# Fitting a helical minibinder to a β-sheet face

How do you hold on to a β-sheet? Its backbone hydrogen bonds are mostly spent between strands, so a binder has to work largely with the side chains standing out of its face. On our target, a putative nickel-responsive regulator from bacteria, these include valines and leucines, with polar and charged residues among them. The problem is to cover the hydrocarbon without leaving a polar group buried and unpartnered. Every structure and outcome here is a computed prediction, and none comes from an experiment.

The target sequence is: MQVKRFGVSLEKELLTELDRLVSKHKFPNRSQAIRFLIKKYSVEDEWVENREVAGAIVLVYDHHKRELQTQSTDIQHDYHHLILSVQHVHLDHSNCLETIAVKGNARELKDLANKLIAIKGVKHGELVMTAKK

The starting binder, 71 residues long, is: GFEFLFSFSDEEDLDQAIQAYKAASSVYISRMREALERGDEARFRRALRGFAEVIRAFLSYINRYLERLSQ

Here is the predicted structure of the unmutated complex.
Amino acid sequence: MQVKRFGVSLEKELLTELDRLVSKHKFPNRSQAIRFLIKKYSVEDEWVENREVAGAIVLVYDHHKRELQTQSTDIQHDYHHLILSVQHVHLDHSNCLETIAVKGNARELKDLANKLIAIKGVKHGELVMTAKK
Amino acid sequence: GFEFLFSFSDEEDLDQAIQAYKAASSVYISRMREALERGDEARFRRALRGFAEVIRAFLSYINRYLERLSQ
């Protein structure tokens, strides 16, 4: 593997943040932190390129709200081709944790996740995806 | 997150991976319940993030497992 060197100028505030990242993650130097950031960004960019990926949509909501249940059911029905399974966990009397296992291109998975998260009454929501190697 | 680092080796079989996933997710679900009982939103968000990281690790394992089966 060929290694090349370069110099860079950064604002003091950004350099301080880079050094904070180095310390927080215990990287041996700035170069390793930069390498980590580049690889992390490349993974996220690959997901935007609409390649087929596996993922999960994690929602927290009040399962007693009828309008929310109806909207969620309708949206999941429309996107059933992306959905592999759904797990419901009652956290307490007013909070349900729902995990929706999905597979499809990242654009479609983001579209599904955004529609579910936008439902009035969803308290938390996140799309978790992995990079395809 | 940091409290429960979850990863899989390539040598683990599917049953072991499922049991590890269930154990790890159970920890974060319990923490979510405790955070809700205390009304502690910061603790709830940290537990939810940890749960999401367990899912990410398991999805990565499943992708590698399926690739091995197709070879």

Two binder helices meet the sheet. From the first, Ile29, Met32, Arg33 and Leu36 cover the region around target Val89 and Leu91. The second runs from target His124 and Val60, past Val58, to Val128 and Thr130. A script chooses the edits, always in the binder, and we compare each variant with the working design, the best one so far.

## Y61W

Y61W makes no appreciable difference to the prediction. Neither tyrosine nor tryptophan keeps a lasting contact with the target from this spot on the second helix, so the larger ring has nothing to cover. Binder Leu59 loses touch with target Thr130, at no evident cost. Tyr61 stays.

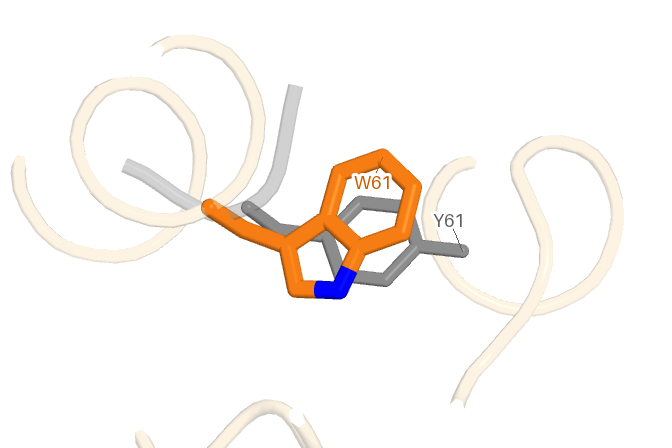
Y61W, with the old side chain in gray and the new in orange; target residues, blue in these close-ups, are too distant to appear here. Each close-up shows one of several predicted models, with close polar atoms joined by dashes; the text goes by what most predictions agree on, which may be fewer bonds.

## I55M

I55M comes out behind in the prediction. Ile55, on the second helix, only grazes target Ala56, Val58, Thr99 and Val128, whereas methionine rests against Ala56 and Thr99. But look at the neighbors. Binder Phe51 and Leu59 pick up contacts, while Leu59 and Asn63 both let go of target Thr130, and binder Glu53 comes near the like charge of target Glu126. The longer side chain may be shifting the helix unfavorably. We keep isoleucine.

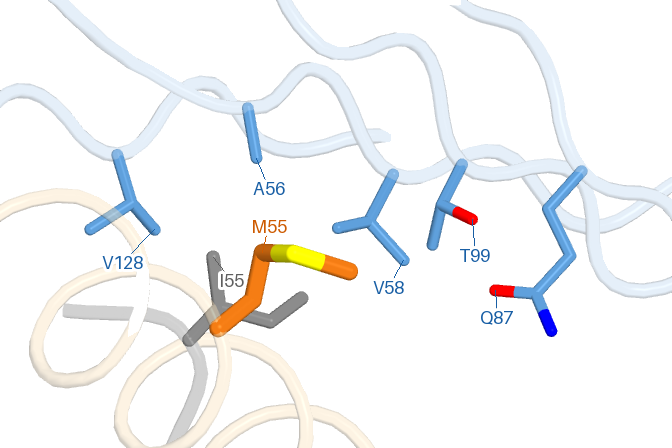
I55M beside target Ala56, Val58, Gln87, Thr99 and Val128.

## R33D, L36H and E67S

Together, R33D, L36H and E67S are expected to hurt badly, and the binder can no longer be placed reliably. Arg33 normally hydrogen-bonds to the backbone of target His90 and lies against Leu91, while Leu36 touches Leu91 and Asn95. Glu67 has no regular partner. Aspartate lacks arginine's reach and hydrogen-bond donors, and histidine is more polar than leucine, so the first-helix edits are plausible causes, though we cannot separate them. None is kept.

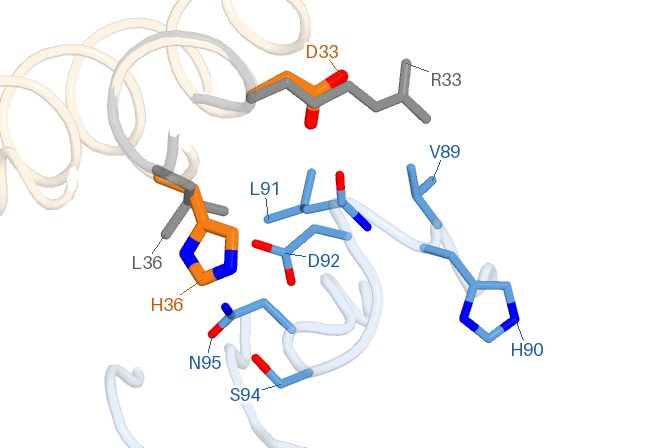
R33D and L36H, laid onto the earlier design's pose, near target Val89, His90, Leu91, Asp92 and Asn95.

## A52T

The predicted effect of A52T is positive. Ala52, in the middle of the second helix, scarcely reaches target Glu126 and Val128. Threonine sits against Val58 and Val128, and binder Leu59 now meets Val128 too. A small branched side chain seems to fill the space between the valines, and the gain comes despite binder Asn63 losing its hydrogen bond to target Thr130. Thr52 joins the working design.

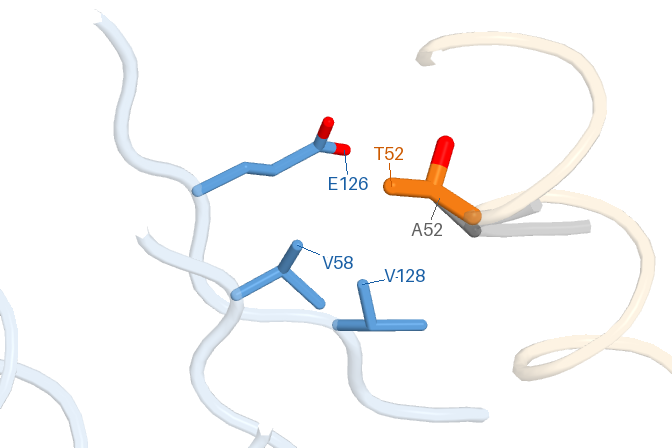
A52T with target Val58, Glu126 and Val128.

## F51W

With F51W, the binder is predicted to bind much more weakly. Phe51, on the second helix, lies against target Val58 and Leu97. Tryptophan keeps both and adds Thr99, so the contacts alone do not explain the loss. Perhaps the fused rings are too bulky to seat comfortably on the sheet. Phenylalanine remains.

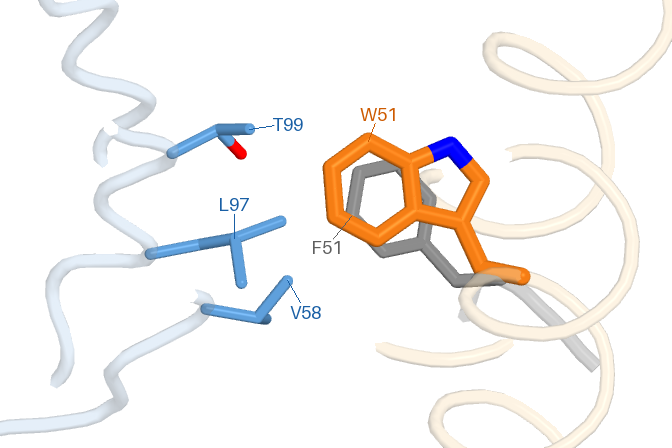
F51W against target Val58, Leu97 and Thr99.

## E41Q

E41Q leaves the prediction about level. Glu41, early in the second helix, hydrogen-bonds to target His124. Glutamine does not hold that bond, and binder Phe44 also loses contact with the histidine. The bond apparently contributes little, perhaps because water can satisfy the same groups. The working design is unchanged.

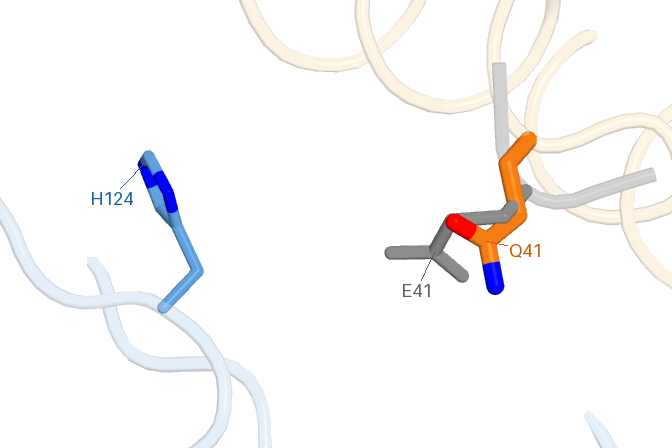
E41Q near target His124.

## I29L, E41M and F51K

The combination of I29L, E41M and F51K falls far behind in the prediction, with no dependable binding arrangement. Before the edits, Ile29 touches target Val89, Glu41 bonds to His124, and Phe51 covers Val58 and Leu97. Lysine at 51 is the chemical suspect, since it would bring a charge onto hydrocarbon, but this variant does not isolate it. We carry none forward.

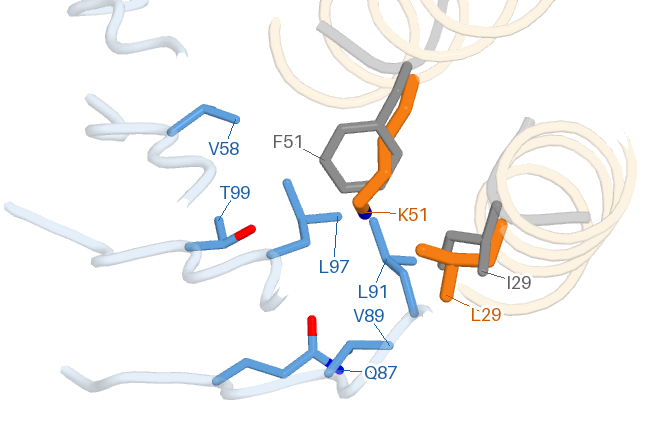
F51K and I29L with target Val58, Gln87, Val89, Leu91, Leu97 and Thr99.

## L36F

L36F has a strongly negative predicted effect. Phenylalanine touches the same target residues as leucine, Leu91 and Asn95, but binder Met32, one helical turn away, loses its contact with Leu91. One reading is that the rigid ring props the first helix away from the sheet. Staying hydrophobic is evidently not enough here, and Leu36 is retained.

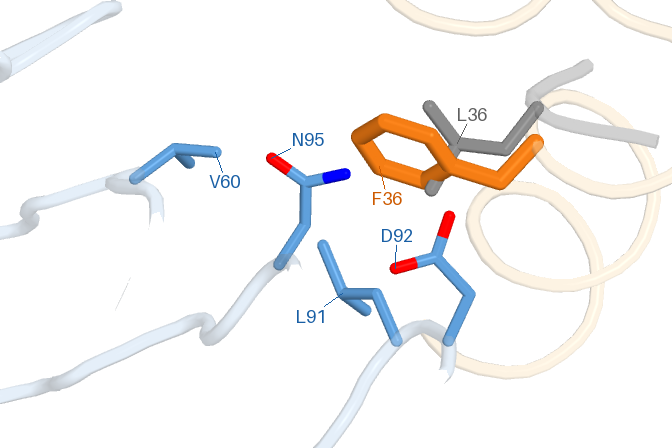
L36F among target Val60, Leu91, Asp92 and Asn95.

## L48Q

L48Q is expected to hurt severely, and the model cannot settle on a complex. Leu48, on the second helix, rests on target Val60 and His124. Glutamine is of similar size, but its amide needs hydrogen-bond partners that a valine side chain cannot supply. Because this is a lone edit, it is good evidence that the position calls for a nonpolar side chain. Leucine stays.

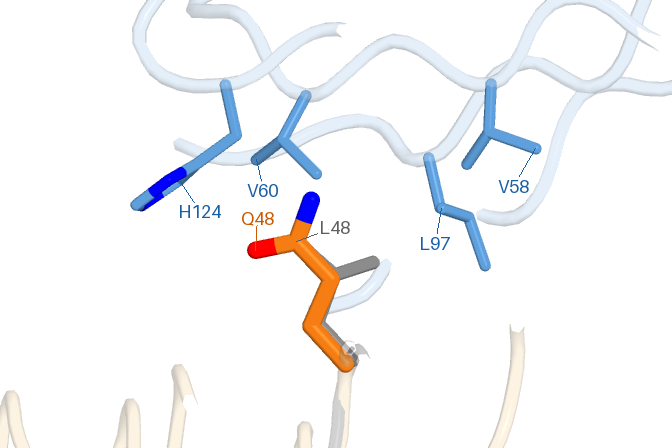
L48Q, laid onto the earlier design's pose, with target Val58, Val60, Leu97 and His124.

## I29Y

I29Y comes out roughly even in the prediction. Tyrosine preserves isoleucine's contact with target Val89 and extends to Leu97, while binder Asn63 regains its hydrogen bond to target Thr130. This first-helix position appears to have room for a ring, although the added contacts bring no clear benefit. We continue with Ile29.

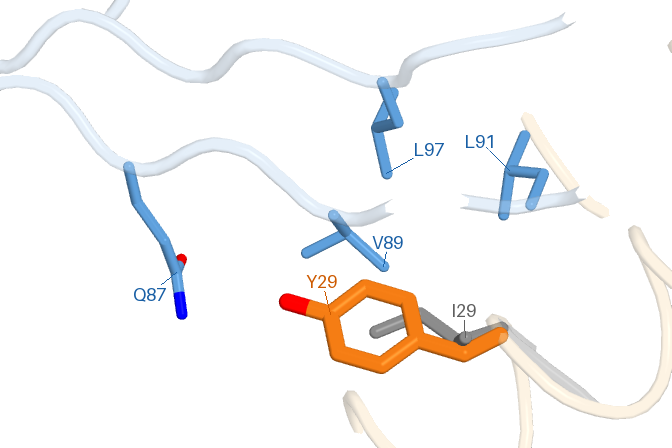
I29Y beside target Gln87, Val89, Leu91 and Leu97.

## L36N, L48F and R56V

L36N, L48F and R56V together have a large negative predicted effect, leaving the binder's placement uncertain. Leu36 had covered target Leu91 and Asn95, and Leu48 had covered Val60 and His124. In the working design, Arg56 forms a salt bridge with target Glu126, lies along Val128 and hydrogen-bonds to the Met129 backbone. Valine can make neither polar interaction, asparagine adds polarity, and phenylalanine adds bulk. Any could contribute, and all are dropped.

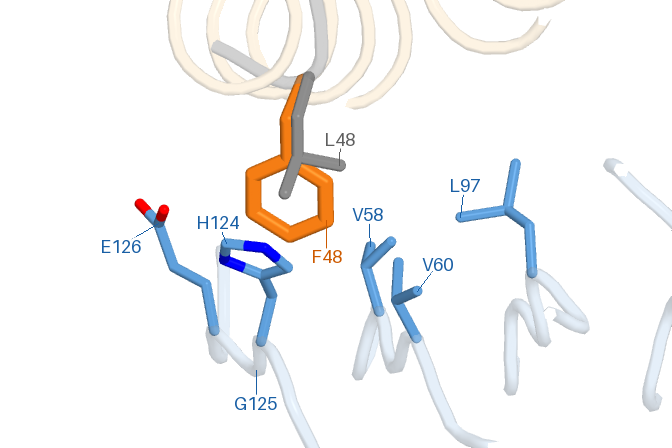
L48F among target Val58, Val60, Leu97, His124, Gly125 and Glu126.

## S60T

S60T neither helps nor hurts noticeably in the prediction. Serine and threonine both just brush target Thr130 from the second helix, so the extra methyl group seems to find little to do. Ser60 remains in the working design.

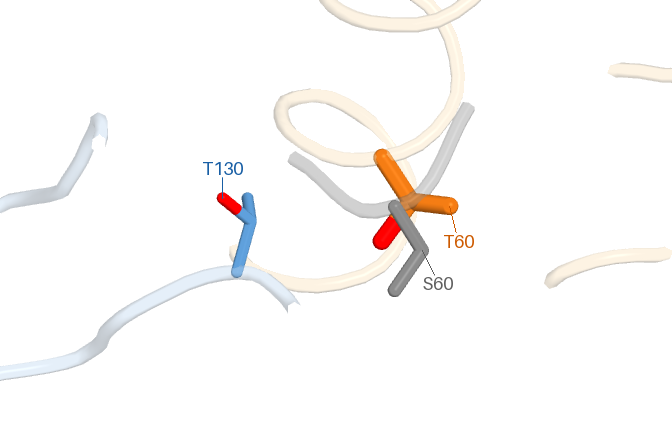
S60T near target Thr130.

## M32Y

M32Y is predicted to bind far more weakly, and no trustworthy pose emerges. Met32 reaches from the first helix to target Leu91. Methionine can bend to fit around a branched leucine, whereas tyrosine brings a rigid ring and a hydroxyl, either of which may be hard to accommodate. We keep methionine.

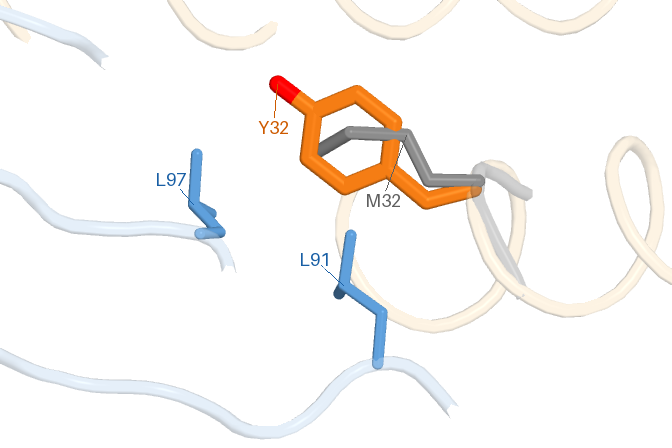
M32Y with target Leu91 and Leu97.

## S25E, S60T and S70A

S25E, S60T and S70A together come out ahead in the prediction. Ser25, on the first helix, has no persistent contact, and glutamate just reaches target Gln87. Position 60 still skims Thr130, and position 70 stays clear of the target. These contacts do not explain the gain. Glutamate and alanine both favor helices more than serine does, which might matter. S60T was neutral alone, but we cannot assign the credit further. All three enter the working design.

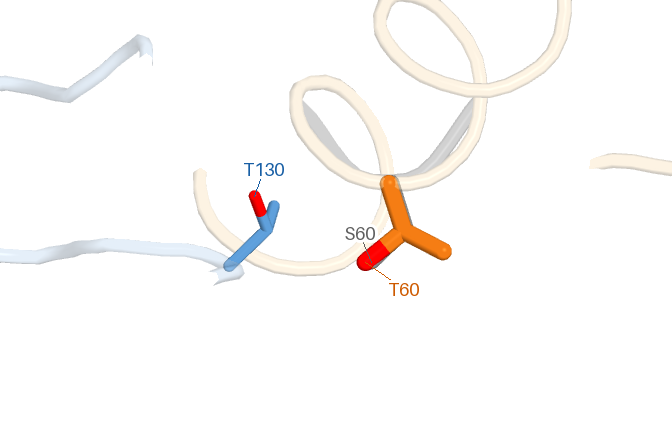
S60T, one of this variant's edits, beside target Thr130.

## E25Y, I29V and R56E

The predicted effect of E25Y, I29V and R56E is negative. Tyr25 gains a hydrogen bond to target Gln87 and a contact with Val89, but the shorter Val29 only grazes Val89, Leu91 and Leu97. Glu56 still touches Val128, yet loses arginine's salt bridge to Glu126 and its bond to the Met129 backbone. Binder Ile55 and Leu59 also come off Val128. The charge reversal is a plausible cause, though it is not tested alone. The working design stands.

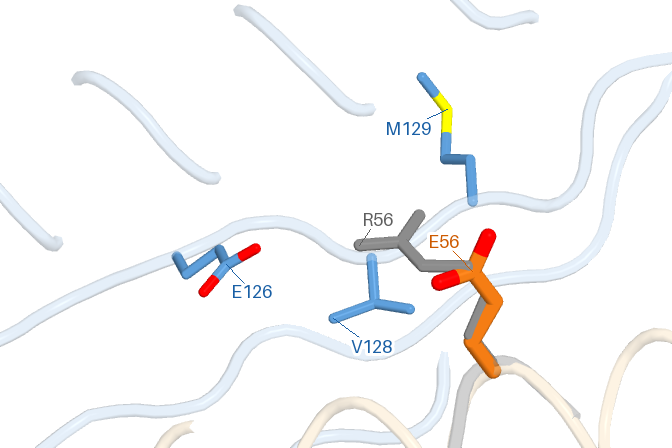
R56E with target Glu126, Val128 and Met129.

## R33W, R56V and L59Y

R33W, R56V and L59Y are jointly expected to hurt a great deal, and the model finds no convincing placement. The edits remove both arginines that bond to the target backbone, at His90 and Met129, along with the salt bridge to Glu126. They also put a large ring where Leu59 meets target Ala54, Gly55 and Val128. Lost anchoring and crowding are both possible explanations. None of these edits survives.

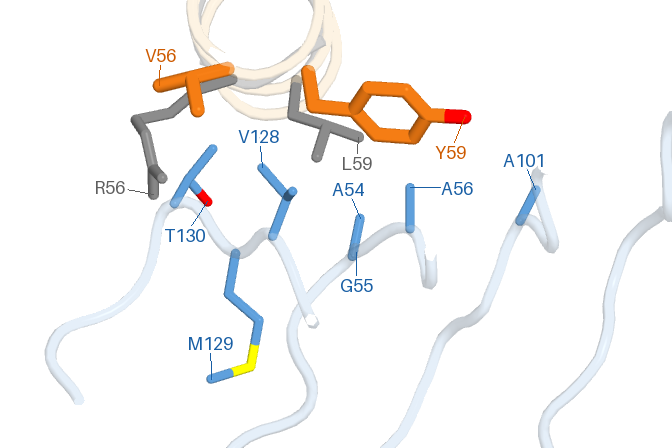
L59Y and R56V, laid onto the earlier design's pose, near target Ala54, Gly55, Ala56, Val128, Met129 and Thr130.

## L66E

With L66E, the design is predicted to bind more tightly. Leu66, toward the end of the second helix, has no stable contact with the target. Glutamate forms a salt bridge with target Lys103. At this edge of the site, a charge can probably find its partner while staying partly in water, which would spare it much of the cost of burial. Glu66 is carried forward.

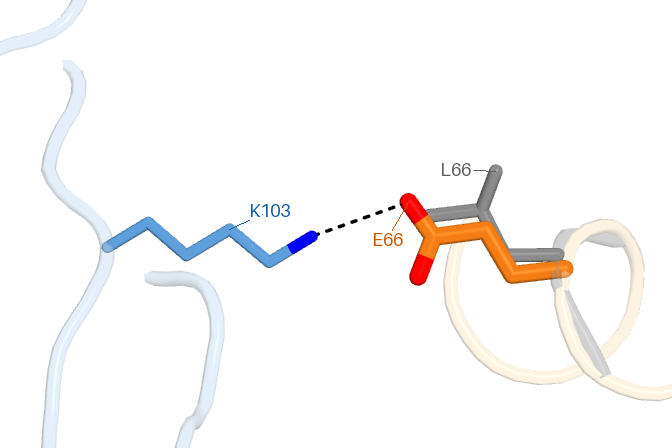
L66E with target Lys103.

## E25L, L36I and L59E

E25L, L36I and L59E land far behind in the prediction, without a well-defined complex. Glu25 had only a glancing contact with target Gln87, but Leu36 had touched Leu91, Asp92 and Asn95, and Leu59 had covered Ala54, Gly55 and Val128. Glutamate at 59 would face a nonpolar patch, and isoleucine at 36 moves the branch point next to the backbone. We cannot apportion the loss, and keep none of them.

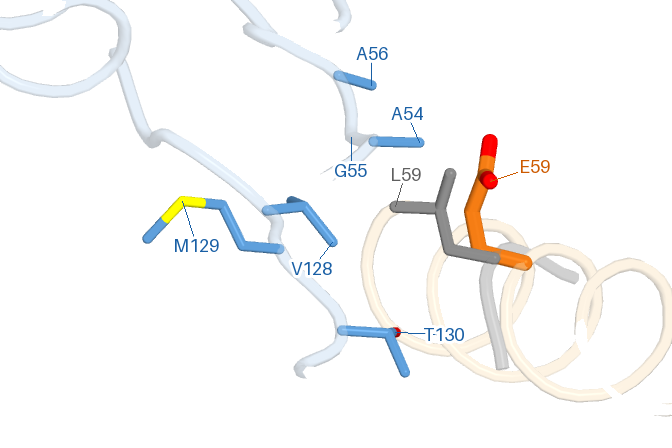
L59E near target Ala54, Gly55, Ala56, Val128, Met129 and Thr130.

## F6L, F51Y and N63I

F6L, F51Y and N63I leave predicted binding essentially unchanged. Position 6, in a binder loop, has no steady partner either way. Tyr51 retains the contacts with target Val58 and Leu97 and adds a hydrogen bond to Thr99. Ile63 rests on Ala54 and Thr130, where asparagine only brushed Thr130. A single ring at 51 thus seems acceptable, although opposing effects could be cancelling. The edits are not adopted.

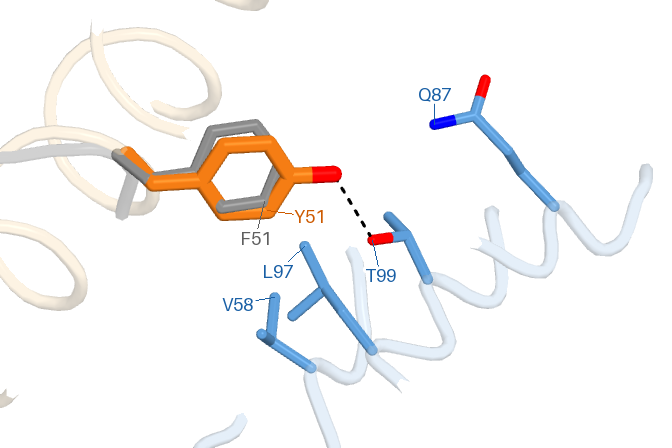
F51Y with target Val58, Gln87, Leu97 and Thr99.

## What this target asks of a binder

The best design overall carries S25E, A52T, S60T, L66E and S70A. It comes out far ahead of the start in the prediction, and its interface is modelled with confidence.

Its sequence is: GFEFLFSFSDEEDLDQAIQAYKAAESVYISRMREALERGDEARFRRALRGFTEVIRAFLTYINRYEERLAQ

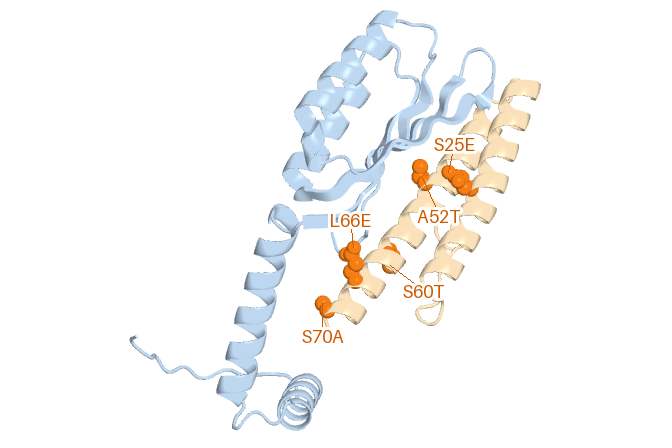
The final complex, with the target in pale blue, the binder in pale orange and side chains that differ from the start as orange spheres.

The predictions favor a closely fitted, mostly nonpolar center. On the binder's first helix, that means flexible Met32 and aliphatic Leu36 around target Leu91, with isoleucine or tyrosine at 29 over Val89. On the second, Phe44 and Leu48 cover target Val60, a single aromatic ring at 51 covers Val58 and Leu97, and small, branched Thr52 joins Ile55 and Leu59 around Val128.

Around that center, they favor charged side chains with partners in reach: binder Glu66 for target Lys103, Arg56 for Glu126 and the Met129 backbone, and Arg33 for the His90 backbone. The case for the arginines and Leu59 is less direct, since they change only alongside other edits, and Phe44 is never varied.

The predictions argue against rings like tyrosine at 32, phenylalanine at 36 and tryptophan at 51, against methionine at 55, and against a polar amide at 48. On this sheet, extra contacts alone are a poor guide, and the model prefers side chains whose size, shape and polarity match the patch beneath them.